The starting design is a helical minibinder of 63 residues, modelled against a TlpA family protein disulfide reductase from the Bacteroidota/Chlorobiota group.

Target: MLKPILLSALVSLTFLVSGCTRHEQDAGHPEEATLPAAETEAPEKAPSYLGQTAPDFTLPTLDGQTFRLADHRGKVVLLNFWATWCGPCVIETPELVALYNDLKDRGLVVVGISLDEEGFEVVKPFAEEFNVTYPMVVDDGAVAEAYGGIYGLPTTFVLDKEGRIQQRFIGIFPTEEMRPKLEEMLAKGAS

Starting binder: GQEELEYFKKNYPYQWRRLEKLAKEVGISEEELERIFMEMGPSISAYRRLSRLLRKAKRELEQ

The predicted pose of the binder on its target:
Amino acid sequence: MLKPILLSALVSLTFLVSGCTRHEQDAGHPEEATLPAAETEAPEKAPSYLGQTAPDFTLPTLDGQTFRLADHRGKVVLLNFWATWCGPCVIETPELVALYNDLKDRGLVVVGISLDEEGFEVVKPFAEEFNVTYPMVVDDGAVAEAYGGIYGLPTTFVLDKEGRIQQRFIGIFPTEEMRPKLEEMLAKGAS
Amino acid sequence: GQEELEYFKKNYPYQWRRLEKLAKEVGISEEELERIFMEMGPSISAYRRLSRLLRKAKRELEQ
Repeated sequence: MLKPILLSALVSLTFLVSGCTRHEQDAGHPEEATLPAAETEAPEKAPSYLGQTAPDFTLPTLDGQTFRLADHRGKVVLLNFWATWCGPCVIETPELVALYNDLKDRGLVVVGISLDEEGFEVVKPFAEEFNVTYPMVVDDGAVAEAYGGIYGLPTTFVLDKEGRIQQRFIGIFPTEEMRPKLEEMLAKGAS
Repeated sequence: GQEELEYFKKNYPYQWRRLEKLAKEVGISEEELERIFMEMGPSISAYRRLSRLLRKAKRELEQ
């Protein structure tokens, strides 16, 4: 039951905590440490990638499949950059799941691109708790950079059926406001 | 401190539940978890560090 390994793990935990205690802790409130200014709006200037073809990527999914962005031409795609430690990301997830479930048979794709360094180890229990039905992938360090760097979480890109970036949202995705726009995009034929 | 702990629990309930679950899996009581987290200074940065340490401890127990 209690192995020497447990004692070793507790000692390691104590040293790490003692180190943090010995050094001055962040004086700020938890809100300040949640996300740096990255939860705030991006610079007012529109990103240069609007209207451009979204950078392609291919990544393994949580369920052992492969997500290839280029395979989803003809569909409207939400690219949702997020992390399990991001409070607003947790808040938005049930609404994203509901939106996906409502519109997936009409050609909506959602993919959650996690920035968690621990990868699927932390993404899997999250997806299970929130019954996430859309693909989840983990950024390999290149995807966020290809999208201009992700400076706030969550960040969601809306792609049209040609794979062009139509909008970017920093912060909670506005599902109610965007539903009619998404439905309009879905009703258009693929070019 | 205690005020910062209560703020974290209220505003980051999913993250707090993750810490509680991990602590239980490695045999740390909620009282010990709260004391450790308070000493670190409750924050998302502290959450990320502590959860990583607890996951490491859990892996060592499973070997």

The binder's second helix lies against target V90 and the stretch from P125 to F130. Its fourth helix meets target W85, pairs arginines with E117, E118 and E121, and continues along the target's hydrophobic N-terminal segment. All structures and binding effects described here come from prediction rather than measurement.

## Position 60

Q: Binder E60, in helix 4, rests against target I5. What does E60→A do?

A: Predicted affinity is higher, and this variant becomes the incumbent. The binder shifts, and alanine makes no lasting contact. Removing a charge from beside a hydrophobic segment may be what helps.

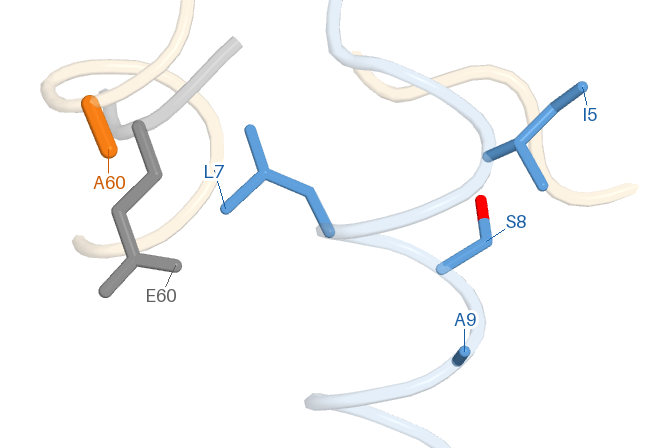
E60→A near target I5, L7, S8 and A9, with the old side chain gray, the new one orange and target residues blue. The close-ups each come from a single predicted structure, whose polar contacts are dashed; only those that persist from model to model count as bonds in the text.

## Position 40

Q: In the incumbent, binder M40 in helix 3 has no consistent target partner. What comes of M40→N?

A: Predicted affinity is about the same, so the incumbent stays. In a shifted pose, asparagine meets target F15, binder I28 reaches target S8 and V11, and binder E32 hydrogen-bonds to S8. Extra contacts evidently need not bring a gain.

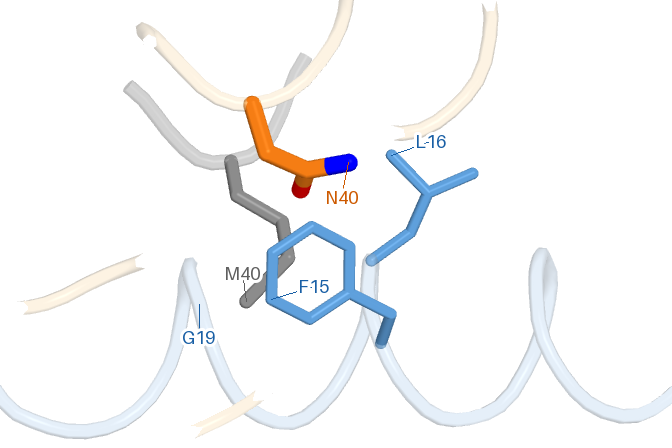
M40→N with target F15, L16 and G19.

## Position 15

Q: Binder Q15, in helix 2, hydrogen-bonds to the backbone of target T84. How does Q15→A fare?

A: The modelled interaction gets much weaker. Alanine touches target W85 but cannot make that bond. Binder Y12 and Y14 move onto W85, giving up target G87, V90 and F126, while binder R18 bonds to T84. The glutamine probably holds this helix in register.

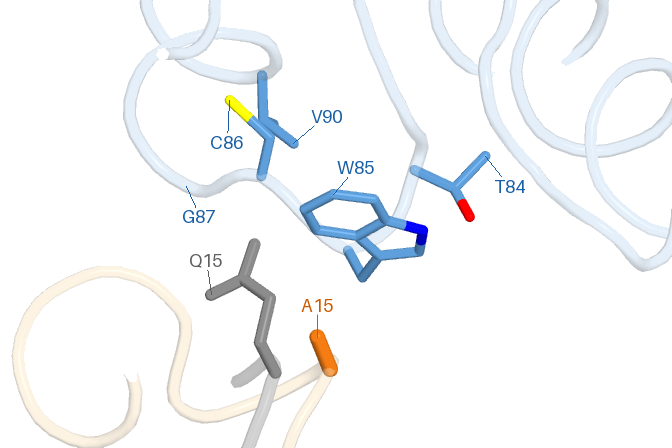
Q15→A with target T84, W85, C86, G87 and V90.

## Position 50

Q: Binder L50, in helix 4, makes no regular contact with the target. Does L50→T matter?

A: It is expected to reduce affinity, and is dropped. Threonine finds no partner either, though the pose moves. Contacts do not explain the loss; a smaller, β-branched residue may support the binder's own helical fold less well.

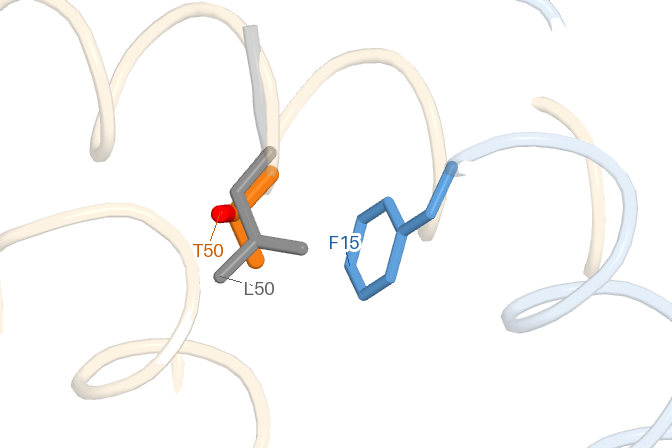
L50→T with target F15.

## Leucine at 40

Q: What happens with M40→L, which keeps this unpartnered binder position hydrophobic?

A: Predicted binding holds level, and methionine stays. The pose shifts, but leucine also remains unengaged. With asparagine giving a similar result, the position looks tolerant.

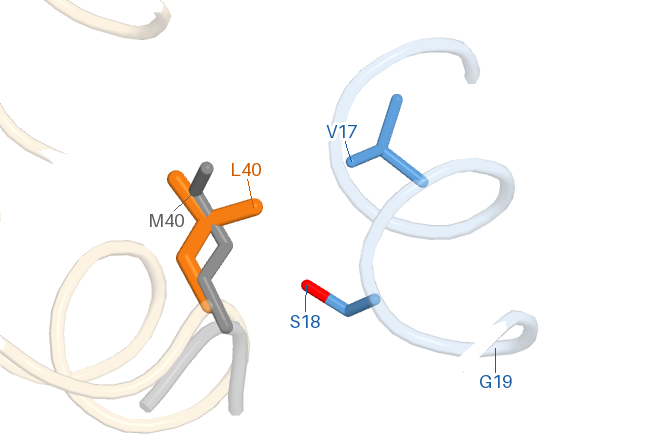
M40→L with target V17, S18 and G19.

## Positions 15, 52, 54 and 61

Q: Binder Q15 bonds to target T84, and R52 forms salt bridges with target E117 and E118. Binder L54 has no regular partner, and L61 grazes target K3, P4 and L7. What follows from Q15→M, R52→Y, L54→M and L61→D together?

A: The set is predicted to weaken binding greatly, and no reliable placement emerges. It removes hydrogen-bonding and salt-bridging groups and brings a charge to a largely hydrophobic segment. Losing Q15 is a plausible cause, given the alanine variant, but no edit is isolated.

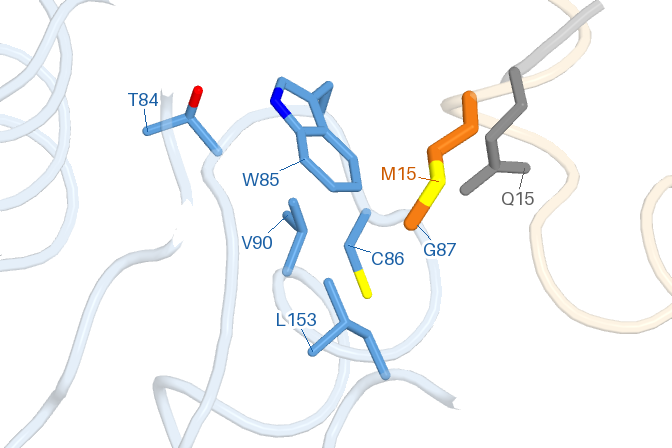
Q15→M with target T84, W85, C86, G87, V90 and L153.

## Positions 28, 36, 44 and 54

Q: Binder I28, in a loop, brushes target V11. Binder I36 in helix 3 meets target F15, I44 in helix 4 meets target W85, and L54 lacks a partner. What about I28→V, I36→E, I44→K and L54→V?

A: Predicted affinity is far lower, with the binder's position left uncertain. Two hydrophobic residues that faced aromatic rings become charged, which could harm both interface and fold. The blame cannot be divided among the four.

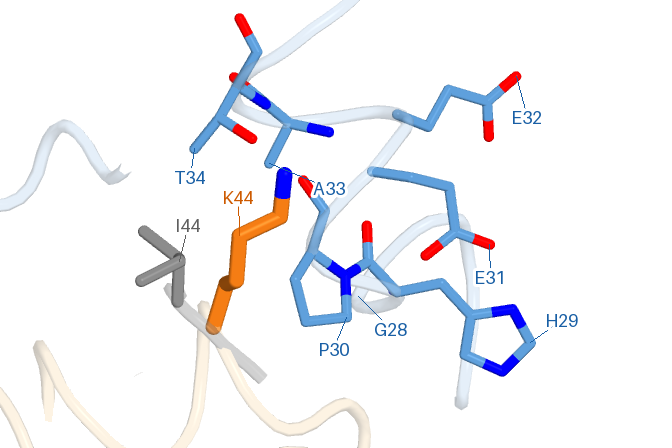
I44→K, laid onto the earlier design's pose, with target residues G28 through T34.

## Positions 17, 53, 54 and 59

Q: Binder R17 and R59 form salt bridges with target E129 and E121 respectively, while binder L53 and L54 have no stable partners. How do R17→Q, L53→S, L54→F and R59→M play out?

A: The modelled interaction gets far weaker, and the complex cannot be placed with confidence. Neither glutamine nor methionine can pair charges with a glutamate. That is a likely cost, although the leucine edits could also disturb the fold.

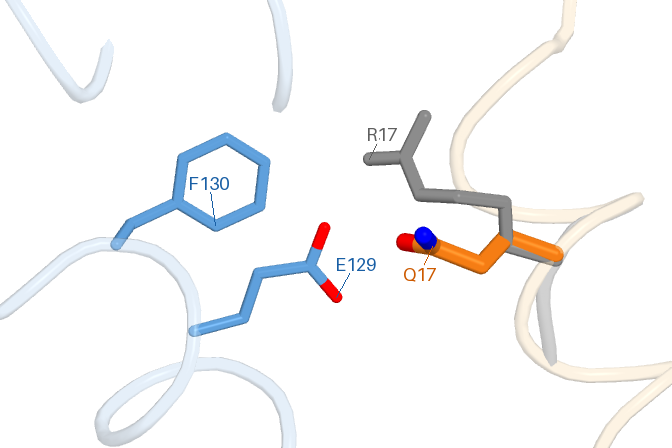
R17→Q, laid onto the earlier design's pose, with target E129 and F130.

## Positions 42 and 44

Q: Binder P42 sits in the loop before helix 4 without a target partner, and I44 leans on target W85. What do P42→A and I44→V do?

A: The pair is expected to enhance affinity, and both edits enter the incumbent. Valine keeps the W85 contact, alanine makes none, and the shifted pose brings binder I28 against target L7. A freer loop or a smaller hydrophobic side chain may ease the fit; neither is tested alone.

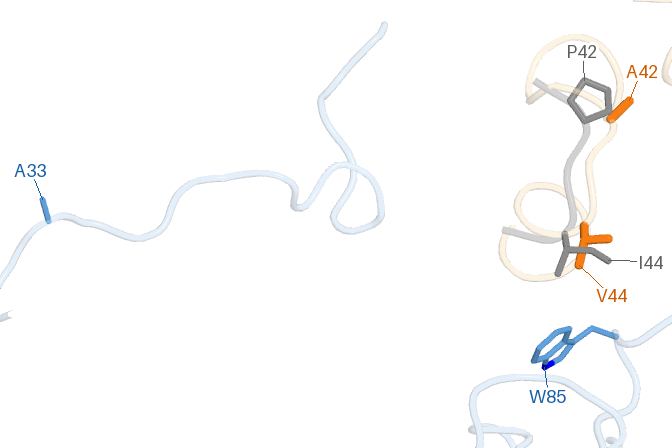
I44→V and P42→A with target A33 and W85.

## Position 53

Q: Binder L53 now lightly touches target L10 and L13. What is the effect of L53→E?

A: Predicted affinity hardly moves, and leucine is retained. Glutamate only skims target T14. In this pose the position seems too peripheral for its chemistry to count much.

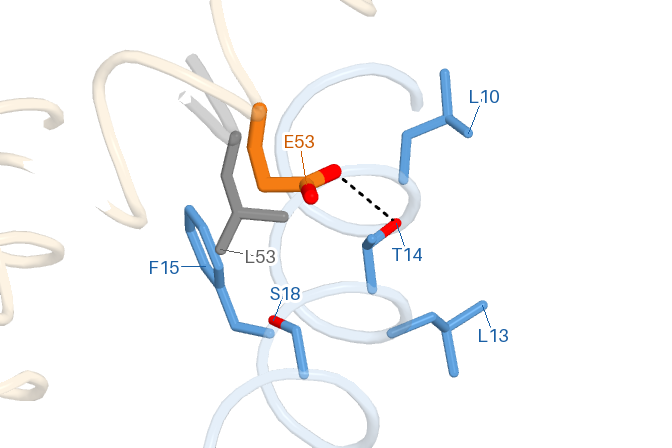
L53→E with target L10, L13, T14, F15 and S18.

## Positions 40 and 49

Q: Binder M40 remains unpartnered, and R49 in helix 4 just reaches target V17 and Q25. What do M40→K and R49→A bring?

A: The modelled interaction is essentially unchanged, so the pair is set aside. Neither new residue engages the target, suggesting that arginine's glancing contacts contribute little.

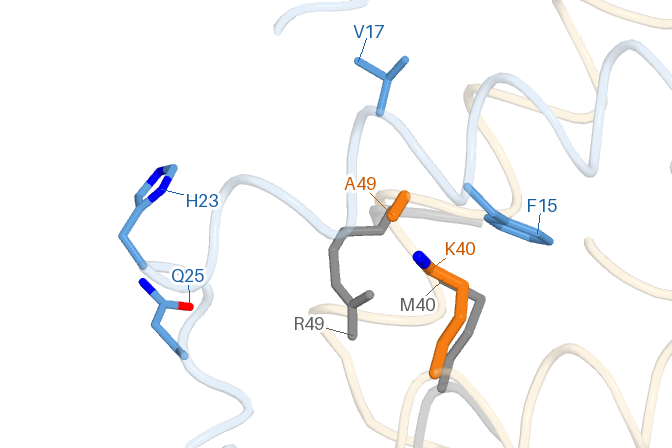
M40→K and R49→A with target F15, V17, H23 and Q25.

## Position 56

Q: Binder K56, in helix 4, has no lasting target contact. Does reversing its charge with K56→E make a difference?

A: Expected affinity stays about level, and the incumbent stands. Glutamate is equally unengaged, as would suit a position facing solvent.

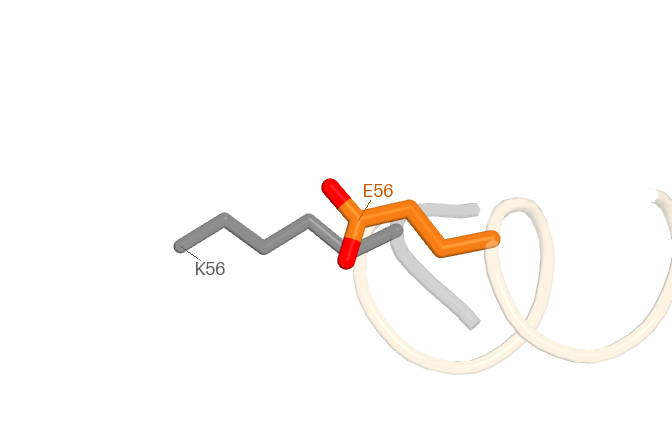
K56→E, with no target residue close enough to be drawn.

## Positions 18, 45, 49 and 56

Q: Binder R18, in helix 2, lies against target P125. Binder S45 grazes target Q25, R49 grazes V17 and Q25, and K56 is free. What results from R18→Q, S45→P, R49→A and K56→E?

A: Together they are predicted to strengthen binding, and all four join the incumbent. Glutamine brushes target E129, and the other three make no regular contact. As the binder shifts, its G27 backbone hydrogen-bonds to target K3, and its L53 and A57 settle against target L10 and L6. Binder I28 leaves target L7, and R55 loses its packing against target E118 but keeps the salt bridge.

Proline often suits a helix's first turn, so it may steady helix 4. Still, the gain cannot be assigned to any one edit.

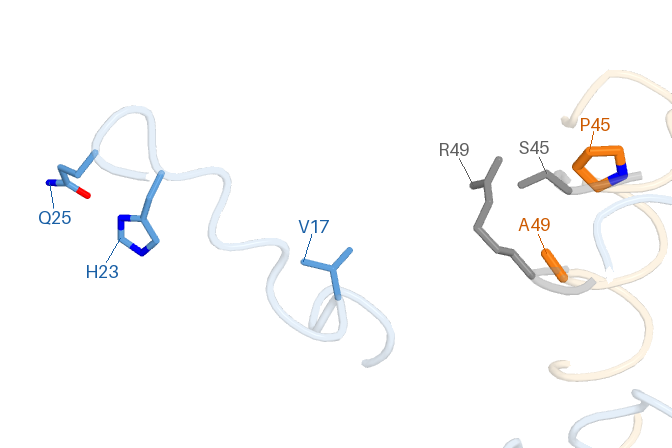
R49→A and S45→P with target V17, H23 and Q25.

## Position 48

Q: Binder R48, in helix 4, lies against target W85. How does R48→Y turn out?

A: Predicted affinity is much lower, and no dependable pose is found. Arginine can lay its flexible chain and positive charge along a tryptophan ring. A rigid, neutral tyrosine presumably cannot reproduce that fit.

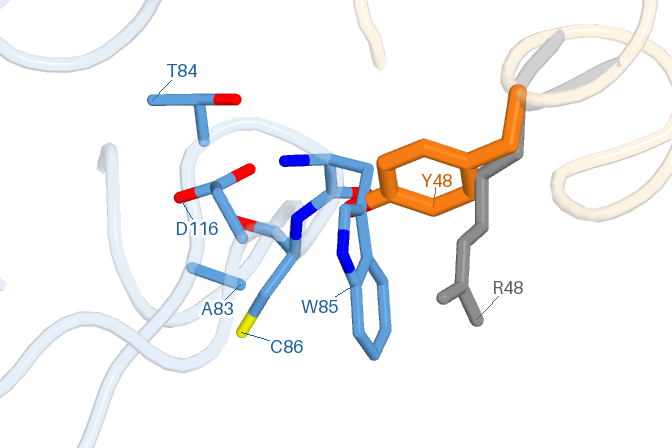
R48→Y, laid onto the earlier design's pose, with target A83, T84, W85, C86 and D116.

## Isoleucine at 15

Q: Binder Q15 bonds to the target's T84 backbone and now also contacts W85. What does Q15→I do?

A: It is expected to reduce affinity sharply, and the binder's placement becomes unreliable. Like alanine and methionine, isoleucine lacks glutamine's amide. Hydrophobic bulk apparently cannot stand in for the hydrogen bond.

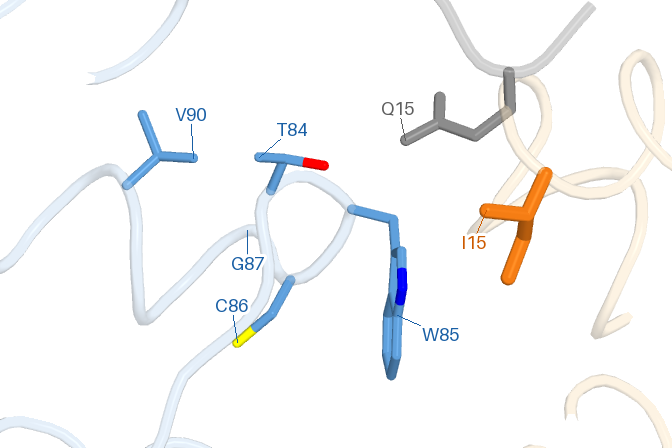
Q15→I with target T84, W85, C86, G87 and V90.

## What the target wants

The best design overall carries R18→Q, P42→A, I44→V, S45→P, R49→A, K56→E and E60→A. Its predicted binding is far stronger than the starting design's, and its interface is modelled with confidence.

Final binder: GQEELEYFKKNYPYQWRQLEKLAKEVGISEEELERIFMEMGASVPAYRALSRLLREAKRALEQ

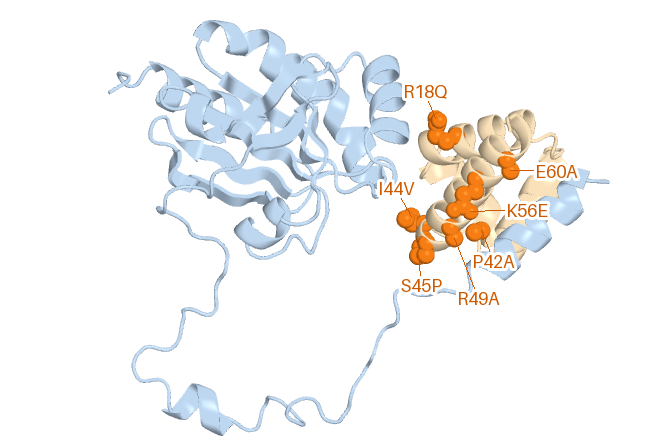
The final complex, with the target pale blue, the binder pale orange and side chains that differ from the start as orange spheres.

The predictions most clearly favor glutamine at binder position 15, bonded to the target's T84 backbone, and arginine at 48, against target W85. Around them, binder aromatics supply packing: Y47 against W85, Y12 against G87, and Y14 against V90, F126, E129 and F130. Binder arginines 17, 55 and 59 pair with target E129, E118 and E121 respectively. Nonpolar binder residues I36, L53, A57 and L61 meet target L7, L10, L6 and L2. These surrounding preferences rest mainly on the modelled contacts rather than on single edits.

Binder positions 40 and 56 appear forgiving, as did 53 in an earlier pose, and alanine is favored over glutamate at 60. The predictions argue against nonpolar replacements for Q15, tyrosine at 48 and threonine at 50. More tentatively, they discourage removing the salt-bridging arginines or placing charges at 36 and 44.